Antibody Fv variants against a bacterial HPt domain-containing protein

The target, a bacterial HPt domain-containing protein: MLNWDYLNEISGGDSEFIAELLNDFLNSAPALLAQIEQAIARDDAAALTRAAHTLKGSARSIGAESLAEYALALEQLGKSGQLANAPEAWQSLSEQWTQLQRYLDAHLQRNAA

The starting antibody Fv: VH: QVQLQESGPGLVKPSETLSLTCTVSGFSVINRPWHWVRQAPGKGLEWLGVILPNRNTHYNTPFTSRLTISVDTSKNQFSLKLSSVTAADTAVYYCARAKYLSLDHWGQGTLVTVSS VL: EIVLTQSPDFQSVTPKEKVTITCRASQSVDFNLHWYQQKPDQSPKLLIKHISQLESGIPSRFSGSGSGTDFTLTINSLEAEDAATYYCQQTDFYSSTFGQGTKLEIK

Here is the predicted structure of the unmutated complex.
């Protein structure tokens, strides 16, 4: 789910620093996902492009490369104006997000001490 | 509450080494990336470098031969040394904390003048 | 190295006007573009992080947007206290650059 080589490189393996990065992502991503969904519902290609672009960069910043590829697909649909294909791409992104969120929740909660 | 305060000499002679310390309160220096940024009088912000939690340092390209950033965990401080200074190094120097790649806390800044 | 070019360098503005400042990057910047406000004789203050996220305590008249190489900071209804110099910044864990700054003065 995450590029751990990248995360360990930037953190020196400091588990508290990694946990902060992942928590900051978990706190910010839901708003971006809601913006993507709303942009699709409104047929707003520019808004879709901007929100998908930001989610892609956010995912890359924590090493969530698979989620970033799904966000890239939505960004590309926004840029081309092909919003008819966006609901299916949104479903794929939303499923990937659910898997990543479960993974991150489990990772962050396992170390109570 | 996190606070950063720069300290060091306000006047440095040309060819000497500029040395500054940032004292961190309310947060451990080992838990974040720490940055130095400067601003020449009347000019914009110039990024100097960063020290990461693993103690690796990264410097802006023009400074790679002159700049050293280090951490003293026992004093909860991090430092900047800039060697072989000239008048072009006259600036206000800021220390800053990074949080998720943005600089969310800054020191007050300290003016360092390089003059004979 | 990523170069950030802001426009305009300087603008004299009237209160209540909408102000737009642009930041153009020499290469694509995805997420890590931030805006800072610096008032005279003060330290920079983080205003907007990650393109469009307002930092806590920042008035809602400030907004950020953009993607790729083109980014904007907007002040929807300028207040006199917004007279300052504004900087965009891109960064990752290894490097950073700032734009050259945009100074806003109240007319």

The site was mostly helical, spanning target residues from Y6 to S28 and from R50 to I62. It combined hydrophobic I10, F17, L21 and F25, acidic E9, D14, E16, E20 and D24, and a patch of small residues, G57, S58 and S61. Binder residues carry H: or L: for the heavy or light chain, numbered sequentially along each, and target residues have no prefix. Every structure and effect described here was computed, and none was measured.

The first mutant carried H:P33V, at a CDR-H1 proline that lay against F17. Predicted affinity rose sharply, and this became the current lead. The valine still met F17, while H:K99 gained a salt bridge to D24, H:Y100 exchanged I62 for F25, and L:S65 hydrogen-bonded to R50. Releasing the proline's backbone constraint may have let the surrounding interface settle better.

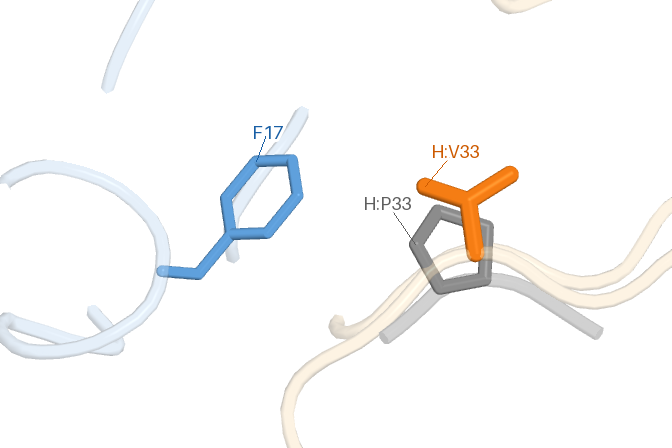
H:P33V beside F17, with the old side chain gray, the new one orange and the target blue. Dashes in these pictures mark polar contacts in a single prediction; the discussion ignores those that don't recur across predictions.

H:Y100Q was paired with L:S28L. The CDR-H3 tyrosine had contacted L21, D24 and F25 and hydrogen-bonded to S58 and S61, whereas the CDR-L1 serine only grazed H53. Computed binding went down steeply, and no reliable pose emerged. Losing the well-connected tyrosine seemed the likelier cause, though the mutations were not separated.

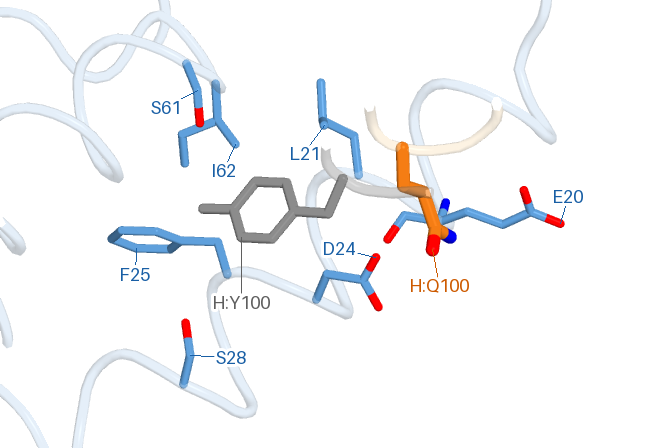
H:Y100Q among target residues including L21, D24, F25 and S61.

H:N56K in CDR-H2 and H:S102A in CDR-H3 replaced residues with no consistent target contact. Predicted affinity rose, and both were carried forward. The lysine formed a salt bridge with E9, the alanine stayed clear of the target, and H:R32 added contacts with D14, E16 and F17. Better pairing with the acidic surface was plausible, but an indirect contribution from the alanine could not be excluded.

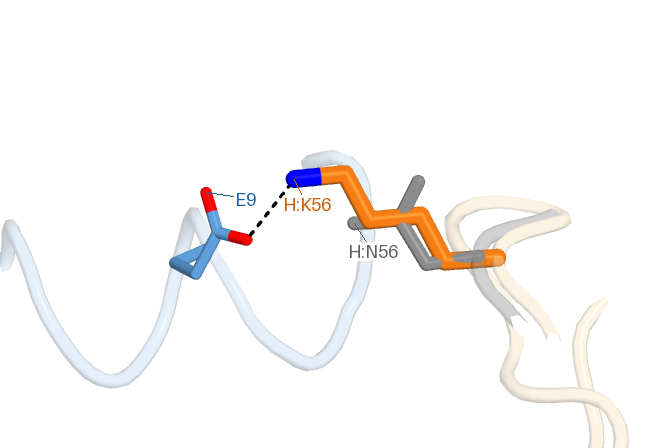
H:N56K with target E9.

H:K56R then changed the lysine that paired with E9. Computed binding held about level, and the current lead kept lysine. Arginine made the same salt bridge, suggesting that charge mattered more here than shape.

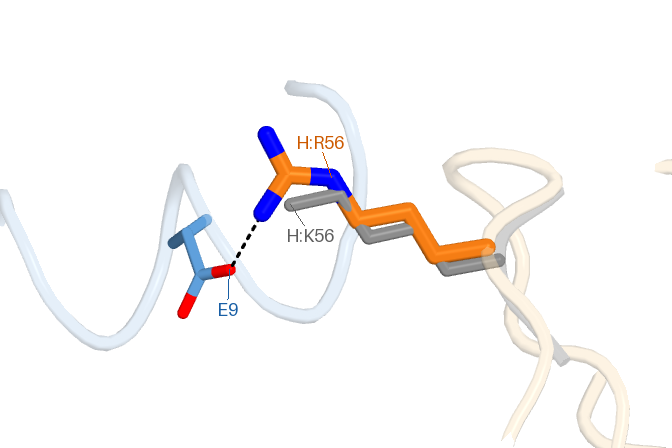
H:K56R with target E9.

H:K99L and L:F31Y altered a CDR-H3 lysine that lay against E20 and paired with D24, and a CDR-L1 phenylalanine covering T54, G57, S58 and S61. Predicted affinity fell a long way. The leucine merely brushed E20, with the salt bridge gone, and the tyrosine no longer met S61. Either change could have been costly.

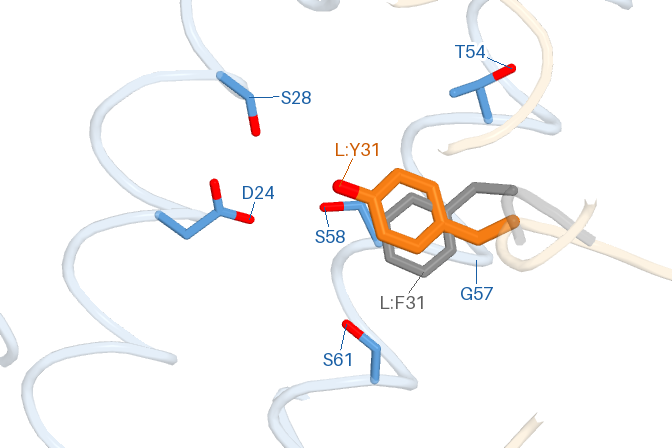
L:F31Y near target residues including T54, G57, S58 and S61.

H:N31S came with L:D30P. The CDR-H1 asparagine had hydrogen-bonded to D14, and the CDR-L1 aspartate had rested on G57. Predicted affinity was essentially unchanged, so neither was kept. Serine preserved the D14 bond and reached E16, while the proline's backbone hydrogen-bonded to H53. Both positions seemed tolerant, unless opposing effects cancelled.

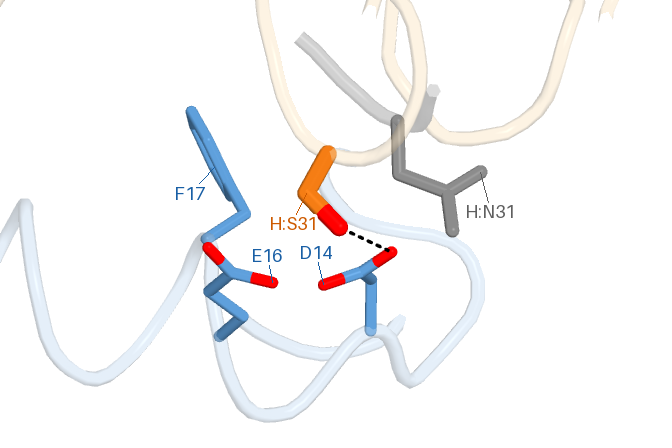
H:N31S with target D14, E16 and F17.

L:F31Q put an amide in place of the ring lying over T54, G57, S58 and S61. A large fall in computed binding followed. The glutamine held no lasting contact, and the Fv adopted a different pose. Small residues leave a helix surface exposed, and a flat ring probably covered it better than a flexible polar chain could.

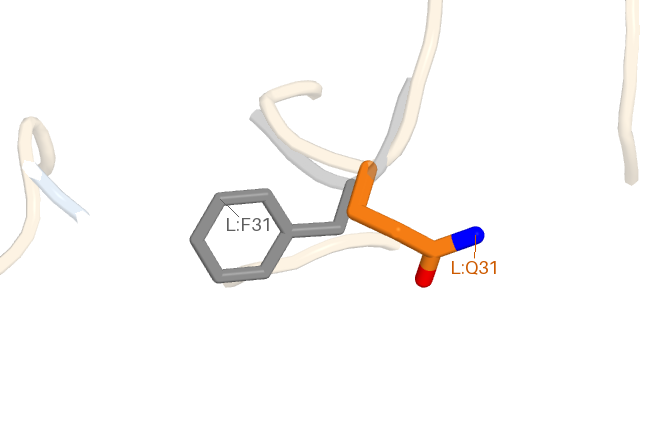
L:F31Q, with the old binder laid onto the new pose and no target residue close enough to draw.

H:V33W and L:D30L changed the valine on F17 and the aspartate on G57. Predicted affinity fell heavily, and the complex could not be modelled with confidence. Tryptophan may have been too bulky beside F17, although the leucine's share was unknown.

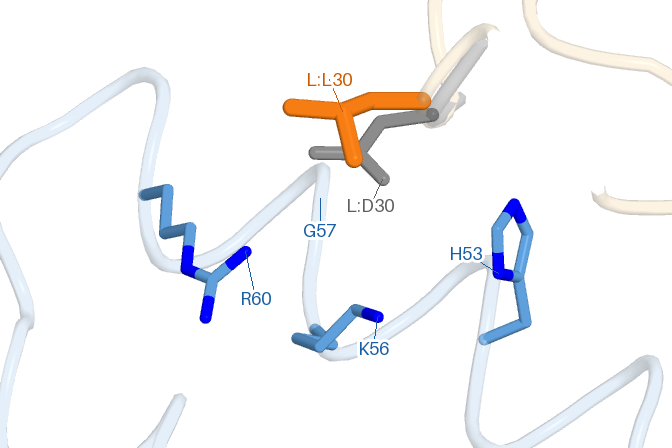
L:D30L with H53, K56, G57 and R60, the mutant laid onto the earlier design's pose.

L:F31Y was also tried alone, adding a hydroxyl to the ring on T54, G57, S58 and S61. Computed binding went down sharply. The tyrosine kept all those partners but S61, and elsewhere the salt bridges from H:R32 to E16 and H:K99 to D24 disappeared, as did the contact of H:Y100 with F25. Accommodating the hydroxyl probably shifted the wider interface. This mutation could by itself have accounted for the earlier result with H:K99L.

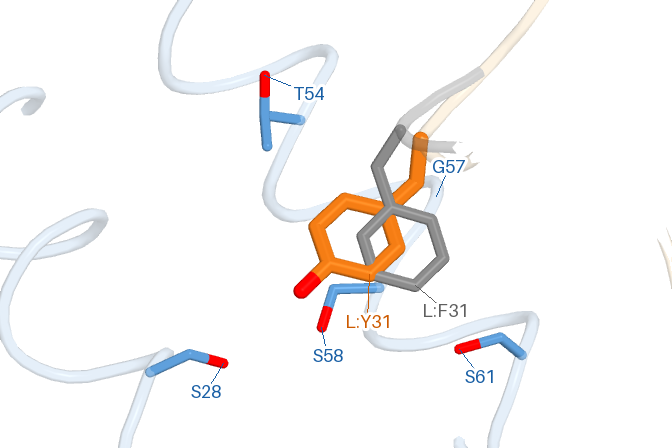
L:F31Y with target S28, T54, G57, S58 and S61.

L:Y94F removed the hydroxyl from a CDR-L3 tyrosine in glancing contact with Y6 and I10. Predicted affinity fell. The phenylalanine settled against I10, so the contacts offered no clear explanation.

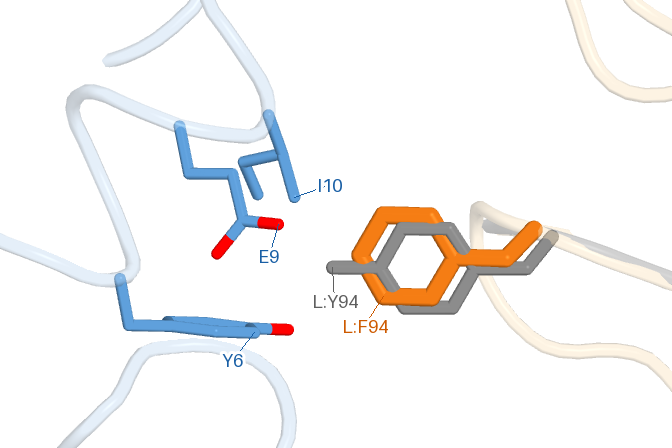
L:Y94F with target Y6, E9 and I10.

In CDR-H2, H:P53S and H:N54D replaced a proline resting on S11 and F17 and an asparagine hydrogen-bonded to the E9 backbone. Computed binding went far down, leaving no dependable pose. Serine may have given up hydrophobic packing, and aspartate would have brought negative charge toward an acidic surface, but neither was tested alone.

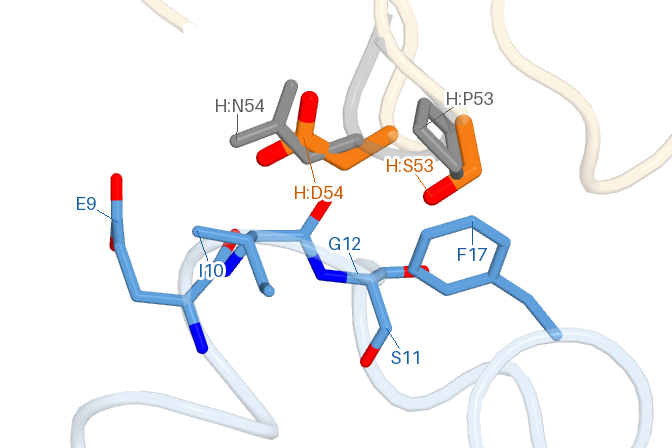
H:P53S and H:N54D with E9, I10, S11, G12 and F17, the mutant laid onto the earlier design's pose.

H:L52V shortened a CDR-H2 residue that only skimmed I10. The fall in predicted affinity was large, and the Fv's placement became uncertain. So slight a contact hardly explained this; perhaps the leucine supported the loop's shape.

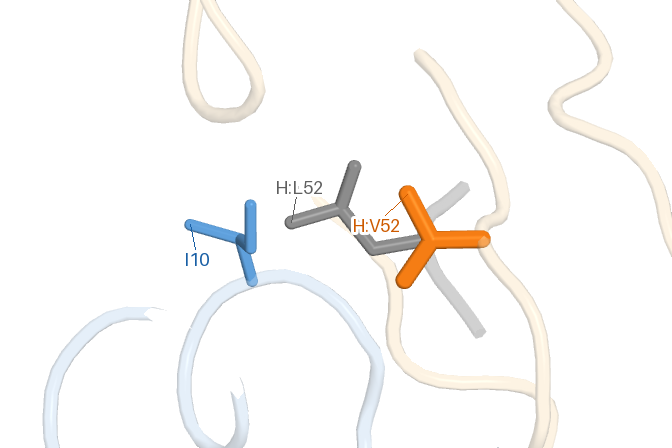
H:L52V with target I10.

H:Y100F and L:F31L removed, respectively, the hydroxyl bonded to S58 and S61 and the aromatic ring on T54, G57, S58 and S61. Computed binding went down greatly, with no trustworthy pose to inspect. Both mutations probably disturbed the same stretch of helix, and their effects could not be told apart.

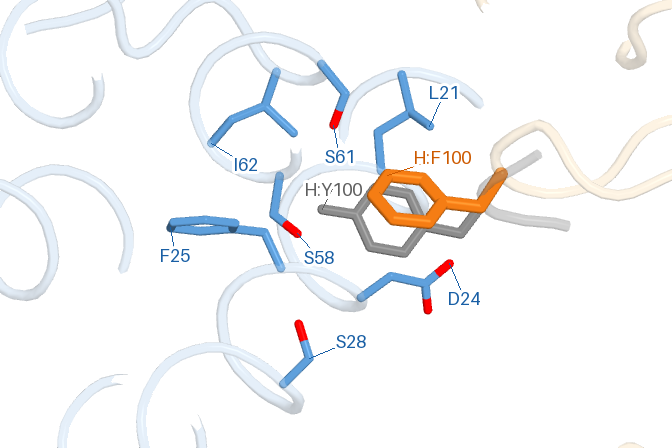
H:Y100F among target residues including L21, F25, S58 and S61.

H:N54S and H:Y100R changed the asparagine bonded to the E9 backbone and the tyrosine spanning L21, D24, F25, S58 and S61. Predicted affinity fell. Serine retained the backbone bond, and arginine kept the tyrosine's partners except F25, while H:N31 and H:R32 let go of D14. Arginine seemed able to supply the tyrosine's hydrogen bonds but only part of its packing, though the serine may also have contributed.

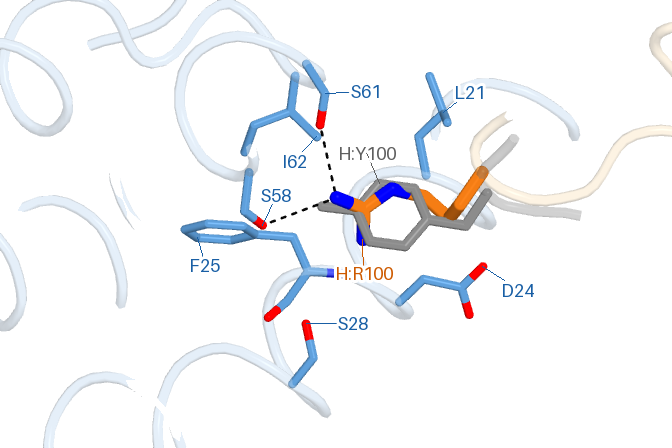
H:Y100R among target residues including L21, D24, F25, S58 and S61.

L:F31R introduced a charge where the phenylalanine covered T54, G57, S58 and S61. Computed binding went down by a wide margin. The arginine found no stable partner, and heavy-chain contacts with D14, E16 and F17 were lost. This uncharged patch apparently offered little to a long, charged side chain.

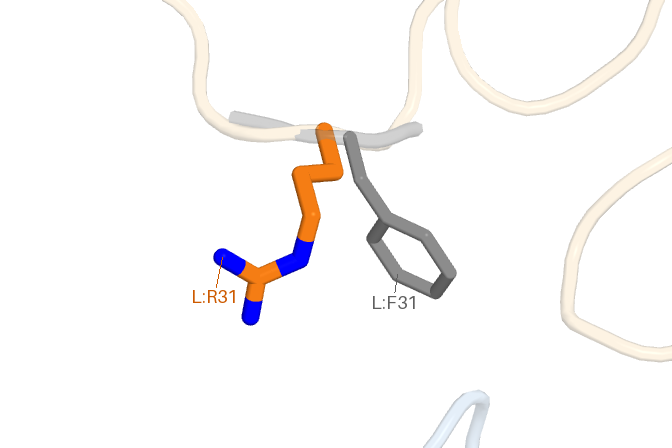
L:F31R, with the old binder laid onto the new pose and no target residue near enough to draw.

H:L101F and L:Q53E changed a CDR-H3 leucine without a persistent contact and a CDR-L2 glutamine that just reached S28. Predicted affinity rose, making this mutant the current lead. The phenylalanine lay against S61, while the glutamate still only grazed S28. H:N54 gained I10 and L:S28 bonded to H53, although losses included the bond from H:Y100 to S61. Extra aromatic packing was a likely reason, but neither mutation was isolated.

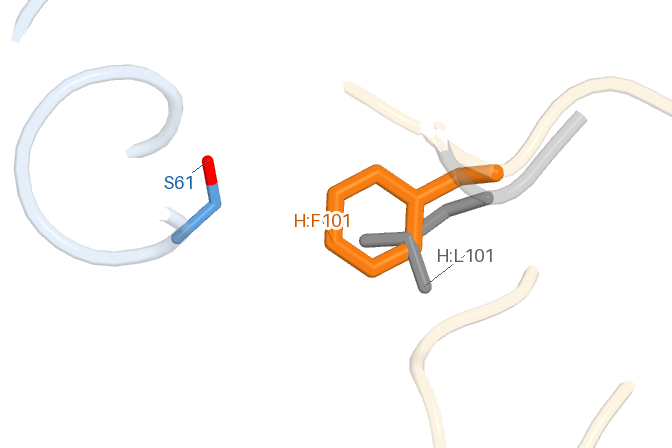
H:L101F with target S61.

The best design overall combined H:P33V, H:N56K, H:L101F, H:S102A and L:Q53E, and its predicted affinity stood far above that of the start.

Its sequence: VH: QVQLQESGPGLVKPSETLSLTCTVSGFSVINRVWHWVRQAPGKGLEWLGVILPNRKTHYNTPFTSRLTISVDTSKNQFSLKLSSVTAADTAVYYCARAKYFALDHWGQGTLVTVSS VL: EIVLTQSPDFQSVTPKEKVTITCRASQSVDFNLHWYQQKPDQSPKLLIKHISELESGIPSRFSGSGSGTDFTLTINSLEAEDAATYYCQQTDFYSSTFGQGTKLEIK

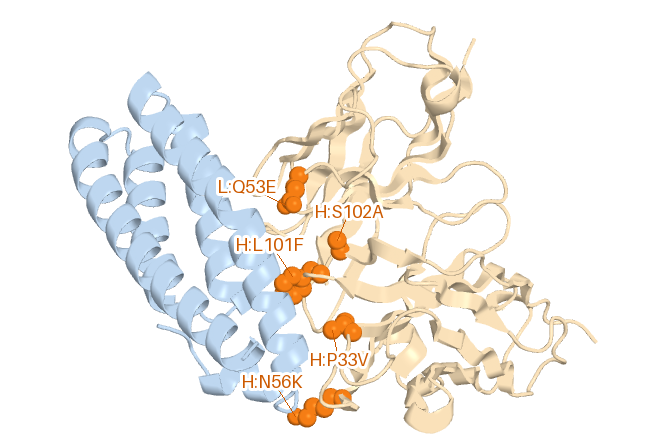
The whole final complex, with the target pale blue, the binder pale orange and side chains that differ from the start as orange spheres.

Against this target, the predictions favored aromatic rings on the helical surface. The clearest preference was for phenylalanine at L:31, over G57, S58 and S61, where tyrosine, glutamine and arginine each cost much computed binding. H:Y100 linked L21, D24 and F25 to S58, and every mutant replacing it fared worse, though each carried another mutation. H:F101 added cover at S61, and L:F93, never varied, lay across I10, F17 and L21. Beside F17, valine was strongly preferred to proline at H:33.

Around that core, the predictions favored positive charge facing the acids, with lysine or arginine at H:56 for E9 and probably lysine at H:99 for D24. They also favored keeping H:L52 and L:Y94 despite their light contacts. On the weaker evidence of paired mutations, they argued against great bulk at H:33 and against trading H:P53 and H:N54 for a more polar, acidic pair.